# Side-chain swaps in a minibinder against an HPt domain-containing protein

The target is an HPt domain-containing protein from Alphaproteobacteria.

Target sequence: MISWRCREDSMMLELQDLVQRLEATGRQILETPTQLDLHRDLLQLIHQISVLARAPDLPLFLRSGAKDIETSAVRVARTLEAPASPDLAEIVREMQASLEALRSAIERGRA

Starting binder sequence: PDDVDRLFDIVDEEFEELDENPALSEDEAMRRLKARPDVREAAEGQKDEVESPEFRDFYEARRRAAAAAGAGGRRVGFRARNYFDVLLQLAQ

Here is the predicted structure of the unmutated complex.
């Protein structure tokens, strides 16, 4: 019987969707960091990923990946609040590295 | 909150101090984490999963992604330490 597996599959799909949305937001920040709503959109995604990082039903590697993304996304959000920062692109690239790692792990687990 | 939540909260506080306090080194921060009995107990409960192939595969993917983000080995504002490294060091 694998009833917890059906619940984990739903959370993995949600995590995959959040990864894709964060990747898109990261690209938008690199292209147009002053675009309206980017900061608000990022904060909403941070909240959603933080819920998954606290989900006891997720295996540790997924929780750790979600937490890594949450932390790097918070750094991006803080950088967006400041006047034009020379570090923004590198901080976004750190978030992108965490996203790529998690996306790869999710895809491998689903194959 | 479970043991992993507590562990992440404690590590978050240490990462915040690393960012804010130039006198605190990563080695000292890690030593302080390892010295805490609550951190050691929480990490011991996670040891089997930290040693799993899935965790190792994720760690390798994170390492590859971080290396690809670096330009010719240059390190600018990029944080090398992450929750995977912390969990691996605590398991040793």
């Amino acid at each position: 019987m694998i009833s917890w597996r059906c619940r984990e599959d739903s959370m993995m799909l949600e995590l995959q969707d959040l990864v894709q949305r964060l990747e898109a937001t990261g690209r938008q920040i690199l292209e147009t960091p002053t675009q309206l709503d980017l900061h608000r959109d990022l904060l909403q995604l941070i909240h959603q990923i933080s819920v998954l990082a606290r989900a006891p039903d997720l295996p540790l590697f997924l929780r750790s990946g979600a937490k890594d993304i949450e932390t790097s996304a918070v750094r991006v959000a803080r950088t967006l609040e400041a006047p034009a920062s020379p570090d923004l692109a590198e901080i976004v690239r750190e978030m992108q590295a965490s996203l790529e790692a998690l996306r790869s792990a999710i895809e491998r687990g689903r194959a | 909150p479970d043991d992993v939540d507590r562990l992440f909260d404690i590590v978050d506080e240490e990462f915040e101090e690393l960012d804010e306090n130039p006198a605190l080194s990563e080695d000292e921060a890690m030593r302080r984490l390892k010295a805490r009995p609550d951190v050691r107990e929480a990490a011991e409960g996670q040891k089997d999963e930290v040693e799993s192939p899935e965790f190792r595969d994720f760690y390798e993917a994170r390492r590859r992604a971080a290396a690809a983000a670096g330009a010719g080995g240059r390190r600018v504002g990029f944080r090398a330490r992450n929750y995977f490294d912390v969990l691996l060091q605590l398991a040793q």

Every structure and outcome here is a computed prediction, with nothing measured in the lab.

## Trial 1: Q46Y + D57W + Y83Q

Q46Y + D57W + Y83Q ranks far lower than the starting design, which remains the running best. In the binder's helix 5, Y83 lies against target K67 and D68 and hydrogen-bonds to T71, whereas glutamine only grazes them. Binder Y46 keeps the contact with target L60, and W57 gains one with target R108. Losing the ring at 83 is a plausible cause, though the swaps are not separated.

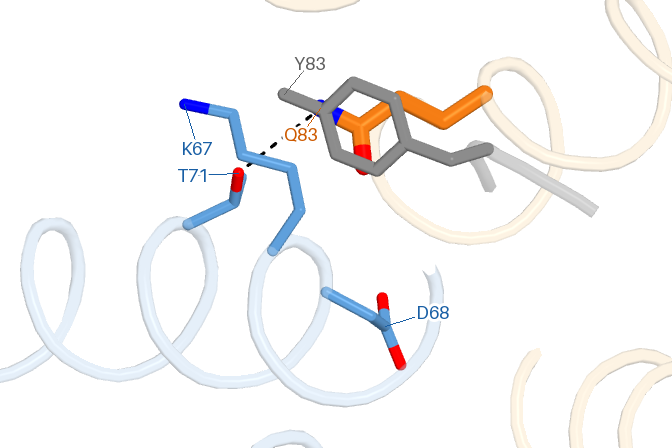
Y83Q beside target K67, D68 and T71, with the old side chain gray, the new one orange and target residues blue. Each close-up shows one of several predicted models, with close polar atoms joined by dashes; only those that persist from model to model count as bonds in the text.

## Trial 2: A69R

A69R is predicted to be neutral and is not kept. The alanine in helix 4 hardly reaches target R93. Arginine extends to target Q96 and A97, hydrogen-bonding to Q96 and forming a salt bridge with E100. These exposed polar contacts may only repay the cost of shedding water and ordering a long side chain.

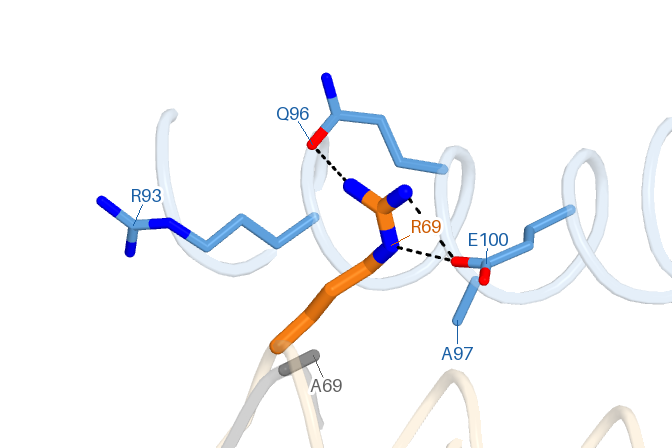
A69R with target R93, Q96, A97 and E100.

## Trial 3: E16L + A65K

E16L + A65K comes out behind in the prediction. In helix 1, leucine gives up the glutamate's faint contact with target R78. In helix 4, K65 still touches target A97 and adds a salt bridge to E100, but binder A61 loses target A101. The longer side chain may disturb the close fit of helix 4, although either swap could be responsible.

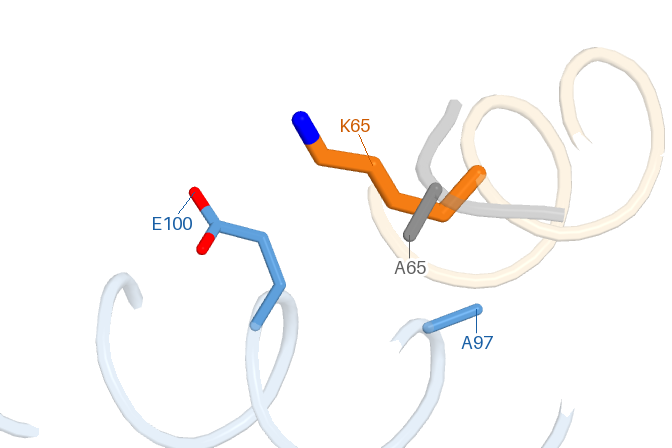
A65K with target A97 and E100.

## Trial 4: F8Y

F8Y is predicted to impair binding. The phenylalanine in helix 1 rests across target R63, S64 and K67. Tyrosine gains a hydrogen bond to S64 but loses R63. Accommodating the hydroxyl probably shifts the ring, at a cost the new bond does not cover.

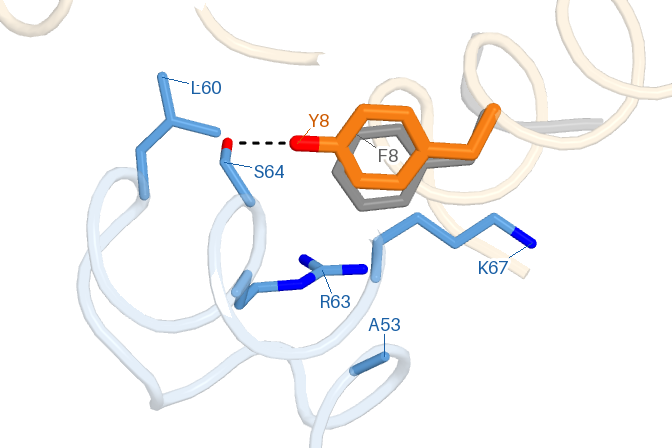
F8Y with target A53, L60, R63, S64 and K67.

## Trial 5: V4A + A61L + V76R

V4A + A61L + V76R ranks higher and becomes the running best. In helix 4, A61 touches target A101, while leucine reaches target S104, A105 and R108. The other swaps give up contacts: A4 in helix 1 only skims target L60 and R63, and loop residue R76 leaves target E90. The wider nonpolar coverage from L61 is the likeliest benefit, but it is not tested alone.

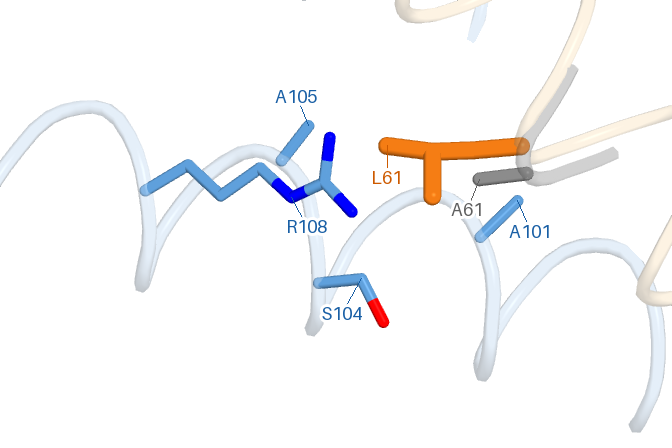
A61L with target A101, S104, A105 and R108.

## Trial 6: L61F + Y83F

L61F + Y83F is predicted to be strongly deleterious. The rigid ring at binder position 61 meets target A101 and S104, abandoning A105 and R108, and nearby binder F58 loses target G65. F83 stays against target K67 and D68, but its backbone no longer hydrogen-bonds to D68. Both sites change their fit, so the blame cannot be assigned to one.

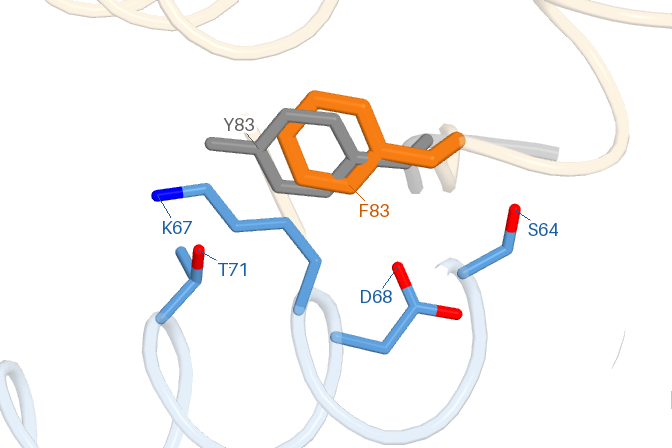
Y83F with target S64, K67, D68 and T71.

## Trial 7: E49R + F58Y

E49R + F58Y is expected to reduce affinity sharply. In helix 3, E49 accepts a hydrogen bond from the backbone of target L60, a role arginine cannot fill. In helix 4, F58 sits among target F61, G65, A101, L102 and A105. Tyrosine bonds to target D68 but loses F61, suggesting that a hydroxyl displaces the ring in this nonpolar pocket. Either loss could matter.

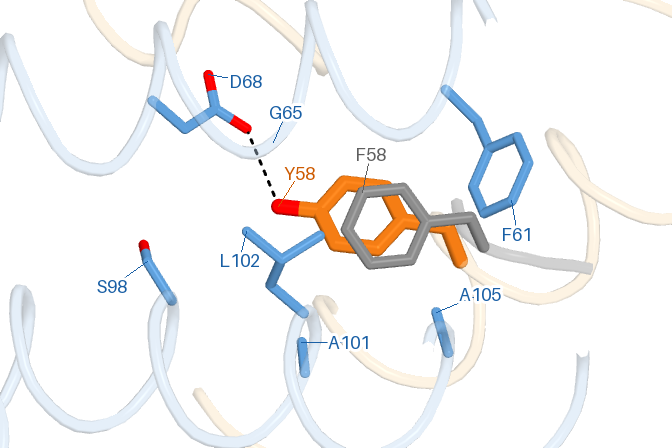
F58Y with target F61, G65, D68, S98, A101, L102 and A105.

## Trial 8: R64E

R64E leaves the ranking about the same and is not adopted. Binder R64, in helix 4, lies near the like-charged target R108. Glutamate removes that pairing but finds no lasting partner, so the repulsion probably costs little.

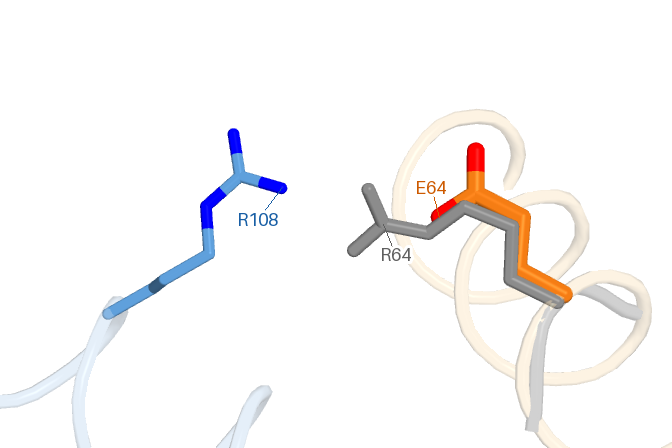
R64E with target R108.

## Trial 9: D2E

D2E is predicted to be deleterious. The aspartate in the binder's N-terminal loop forms a salt bridge with target R63. Glutamate has the same charge yet makes no stable contact, and binder Q46 also loses target L60. Side-chain length appears to matter for this bridge.

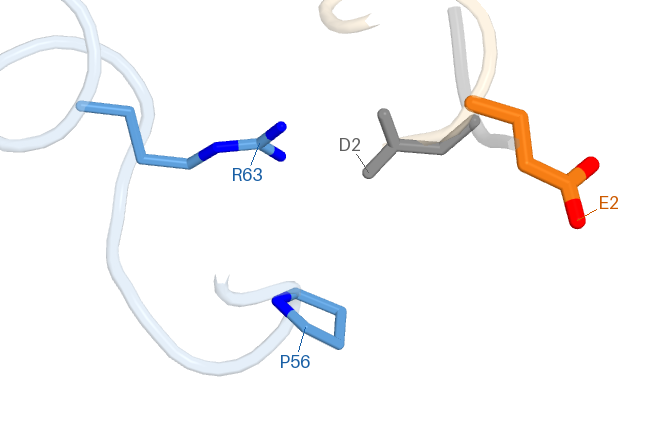
D2E with target P56 and R63.

## Trial 10: R62N + A65V + F78H

R62N + A65V + F78H ranks lower than the running best. From helix 4, R62 forms a salt bridge with target D68 and a hydrogen bond with S98, and the shorter asparagine keeps neither. V65 shifts from target A97 toward A101, while binder F58 loses target G65 and A101. Loop residue H78 drops only marginal contacts. The disruption along helix 4 is the more likely cause.

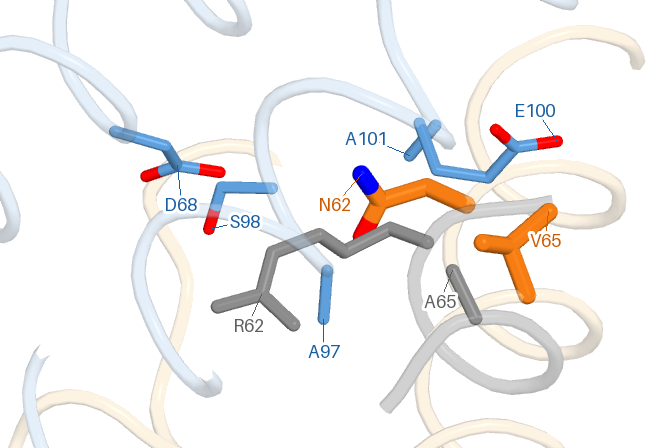
A65V and R62N with target D68, A97, S98, E100 and A101.

## Trial 11: Q46L

Q46L makes no appreciable difference in the prediction, so Q46 stays. Both side chains reach from helix 3 to target L60. The nonpolar stem of glutamine apparently serves this contact as well as leucine does.

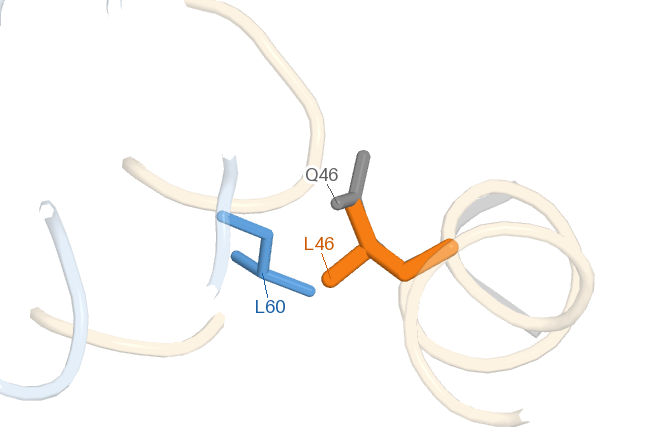
Q46L with target L60.

## Trial 12: D5Y + A65Y

D5Y + A65Y falls far behind in the prediction. The variant cannot be placed reliably on the target, so its contacts are unknown. It removes the helix 1 aspartate that pairs with target R63 and puts a large ring where binder A65 sits close to target A97 and E100. Lost charge pairing, crowding or both could be responsible.

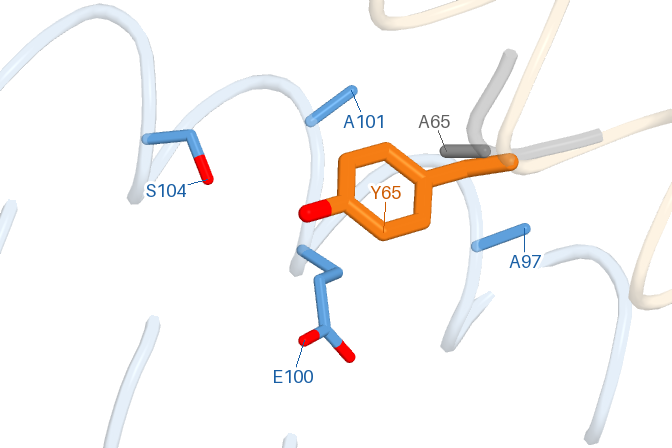
A65Y with target A97, E100, A101 and S104.

## Trial 13: F84Q

F84Q is predicted to improve binding and joins the running best. In helix 5, phenylalanine covers target F61, S64, G65 and D68 without bonding to their polar groups. Glutamine hydrogen-bonds to the backbone and side chain of S64 and to D68. Binder R74 also gains a salt bridge with target E90. This lone swap suggests that the site prefers a hydrogen-bonding partner to a broad nonpolar cover.

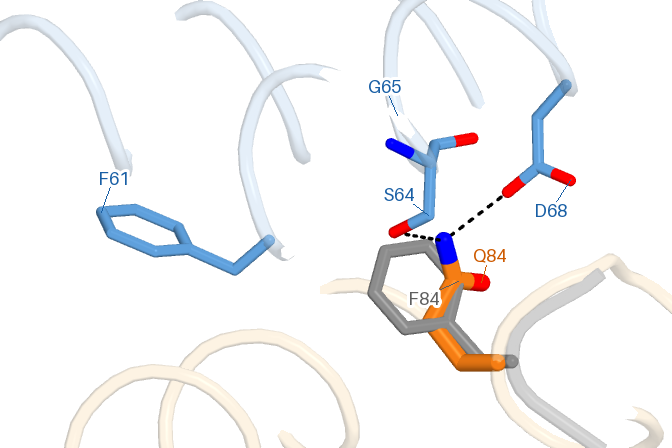
F84Q with target F61, S64, G65 and D68.

## Trial 14: F58N + R62S + Q84N

With F58N + R62S + Q84N, the design ranks much lower. Each swap shrinks a central binder side chain. N58 keeps target F61 and A105 but loses G65, A101 and L102. S62 no longer reaches target D68 or S98. N84 still bonds to target S64, but not to its backbone or to D68. The losses probably add up, in unknown shares.

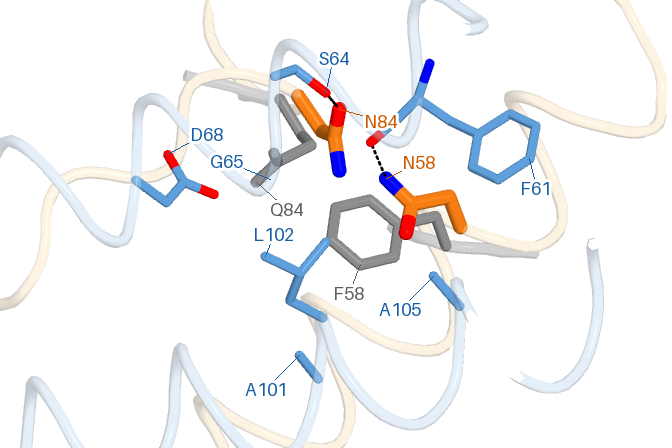
F58N and Q84N with target F61, S64, G65, D68, A101, L102 and A105.

## Trial 15: V11I + R63K

V11I + R63K comes out ahead in the prediction and is carried forward. Neither binder position, 11 in helix 1 or 63 in helix 4, makes lasting contact with the target before or after. Elsewhere, binder R81 gains target T71, and binder R74 loses its salt bridge with target E90. The contacts do not explain the gain.

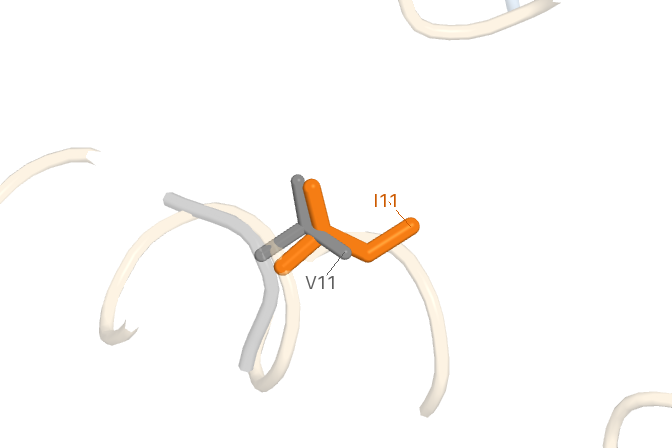
V11I, with no target residue near enough to draw.

## Trial 16: Q46N + L87A

Q46N + L87A is predicted to impair binding severely, and the modelled placement is too uncertain to read contacts from. Binder Q46 in helix 3 and L87 in helix 5 both touch target L60 in the running best. Shortening them together may leave that leucine poorly enclosed, and could also loosen the binder's own fold.

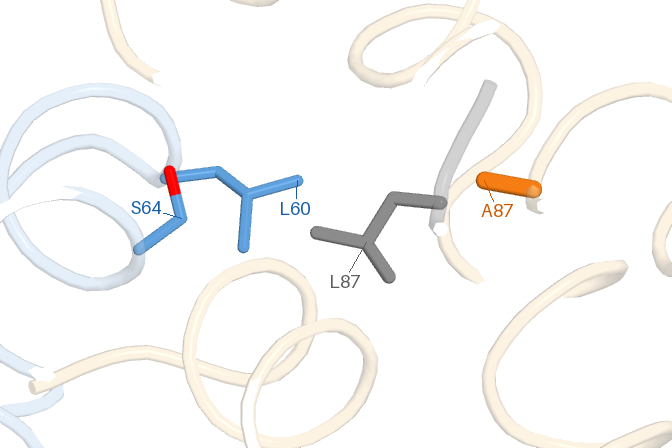
L87A with target L60 and S64, the variant overlaid on the earlier design's pose.

## Trial 17: A4V + Q84F + Q89R

A4V + Q84F + Q89R is expected to reduce affinity. Binder V4 regains target L60 and R63, while position 89 in helix 5 stays out of contact. F84 touches target F61, S64 and G65 but forfeits the glutamine's hydrogen bonds, and binder R62 and Y83 lose theirs to target S98 and D68, respectively. This agrees with the preference for Q84 isolated in trial 13.

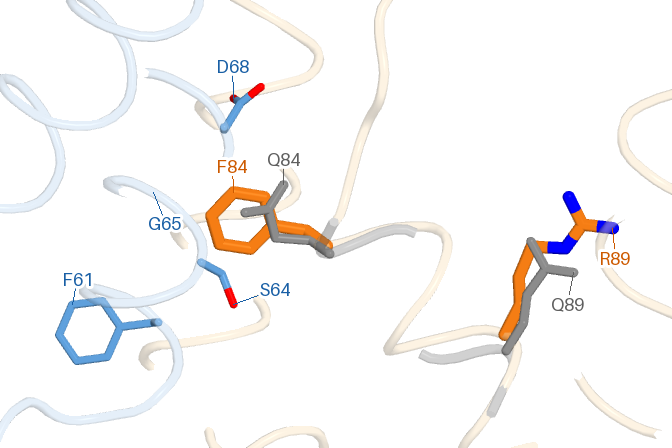
Q84F and Q89R with target F61, S64, G65 and D68.

## Trial 18: R62H + G73H + R76Q

R62H + G73H + R76Q is predicted to be neutral, and the running best stands. Binder H62 trades the salt bridge with target D68 for a hydrogen bond and keeps target S98 and A101. Loop residues H73 and Q76 hold no stable contact with the target. Since asparagine and serine lose these bonds, reaching both D68 and S98 may matter more at position 62 than carrying a full charge.

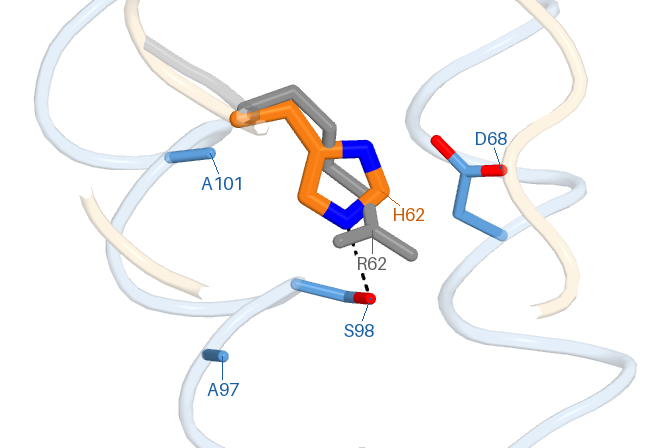
R62H with target D68, A97, S98 and A101.

## Trial 19: D12E + D19Y + E49F

D12E + D19Y + E49F ranks far lower, with no dependable binding arrangement predicted. In the running best, D12 and D19 of helix 1 form salt bridges with target K67 and R75, and binder E49 bonds to the backbone of target L60. The swaps lengthen the first acid and replace the others with rings, so any of these polar anchors may be lost.

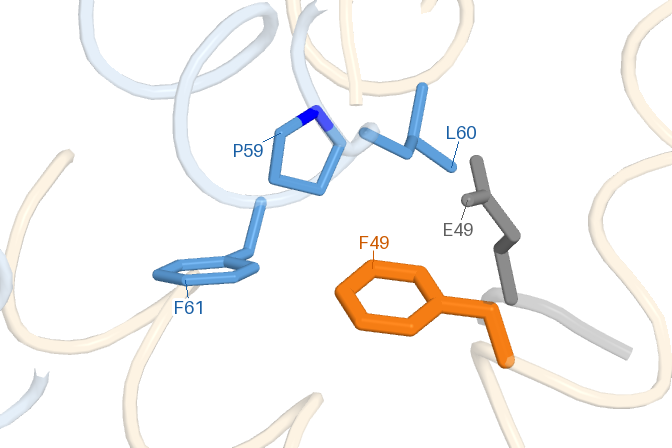
E49F with target P59, L60 and F61, the variant overlaid on the earlier design's pose.

## The overall best design

The design from trial 15 is the overall best, carrying V4A + V11I + A61L + R63K + V76R + F84Q. It ranks far higher than the start, and its interface is predicted with confidence.

Final binder sequence: PDDADRLFDIIDEEFEELDENPALSEDEAMRRLKARPDVREAAEGQKDEVESPEFRDFYELRKRAAAAAGAGGRRRGFRARNYQDVLLQLAQ

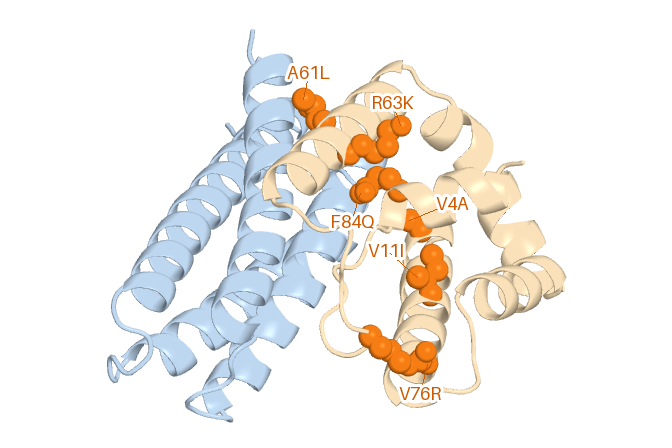
The whole final complex, with the target pale blue, the binder pale orange and side chains that differ from the start as orange spheres.

## What this target wants from a binder

The predictions favor a nonpolar center. Binder F58 fills the pocket of target F61, G65, A101, L102 and A105, with L61 extending toward target S104 and R108. Binder F55, L87 and either glutamine or leucine at 46 surround target L60, whose backbone bonds to binder E49. Most of this evidence comes from combined swaps.

Beside that center, the predictions favor hydrogen-bonding partners for target S64, D68 and S98: glutamine at binder position 84, the clearest single gain, and arginine or perhaps histidine at 62. Aromatic rings suit the stretch from target R63 to T71, with phenylalanine at binder position 8 and tyrosine at 83. Along helix 1 and the loop before it, aspartates meet the target's positive charges: D2 and D5 with R63, D9 with R54, D12 with K67, and D19 with R75.

The predictions argue against adding a hydroxyl at binder position 8 or lengthening D2. Less directly, they disfavor enlarging A65, replacing E49, F58 or Y83, and shrinking the side chains around target L60. Adjusting charges at the rim, at binder positions 64 and 69, brings no predicted gain.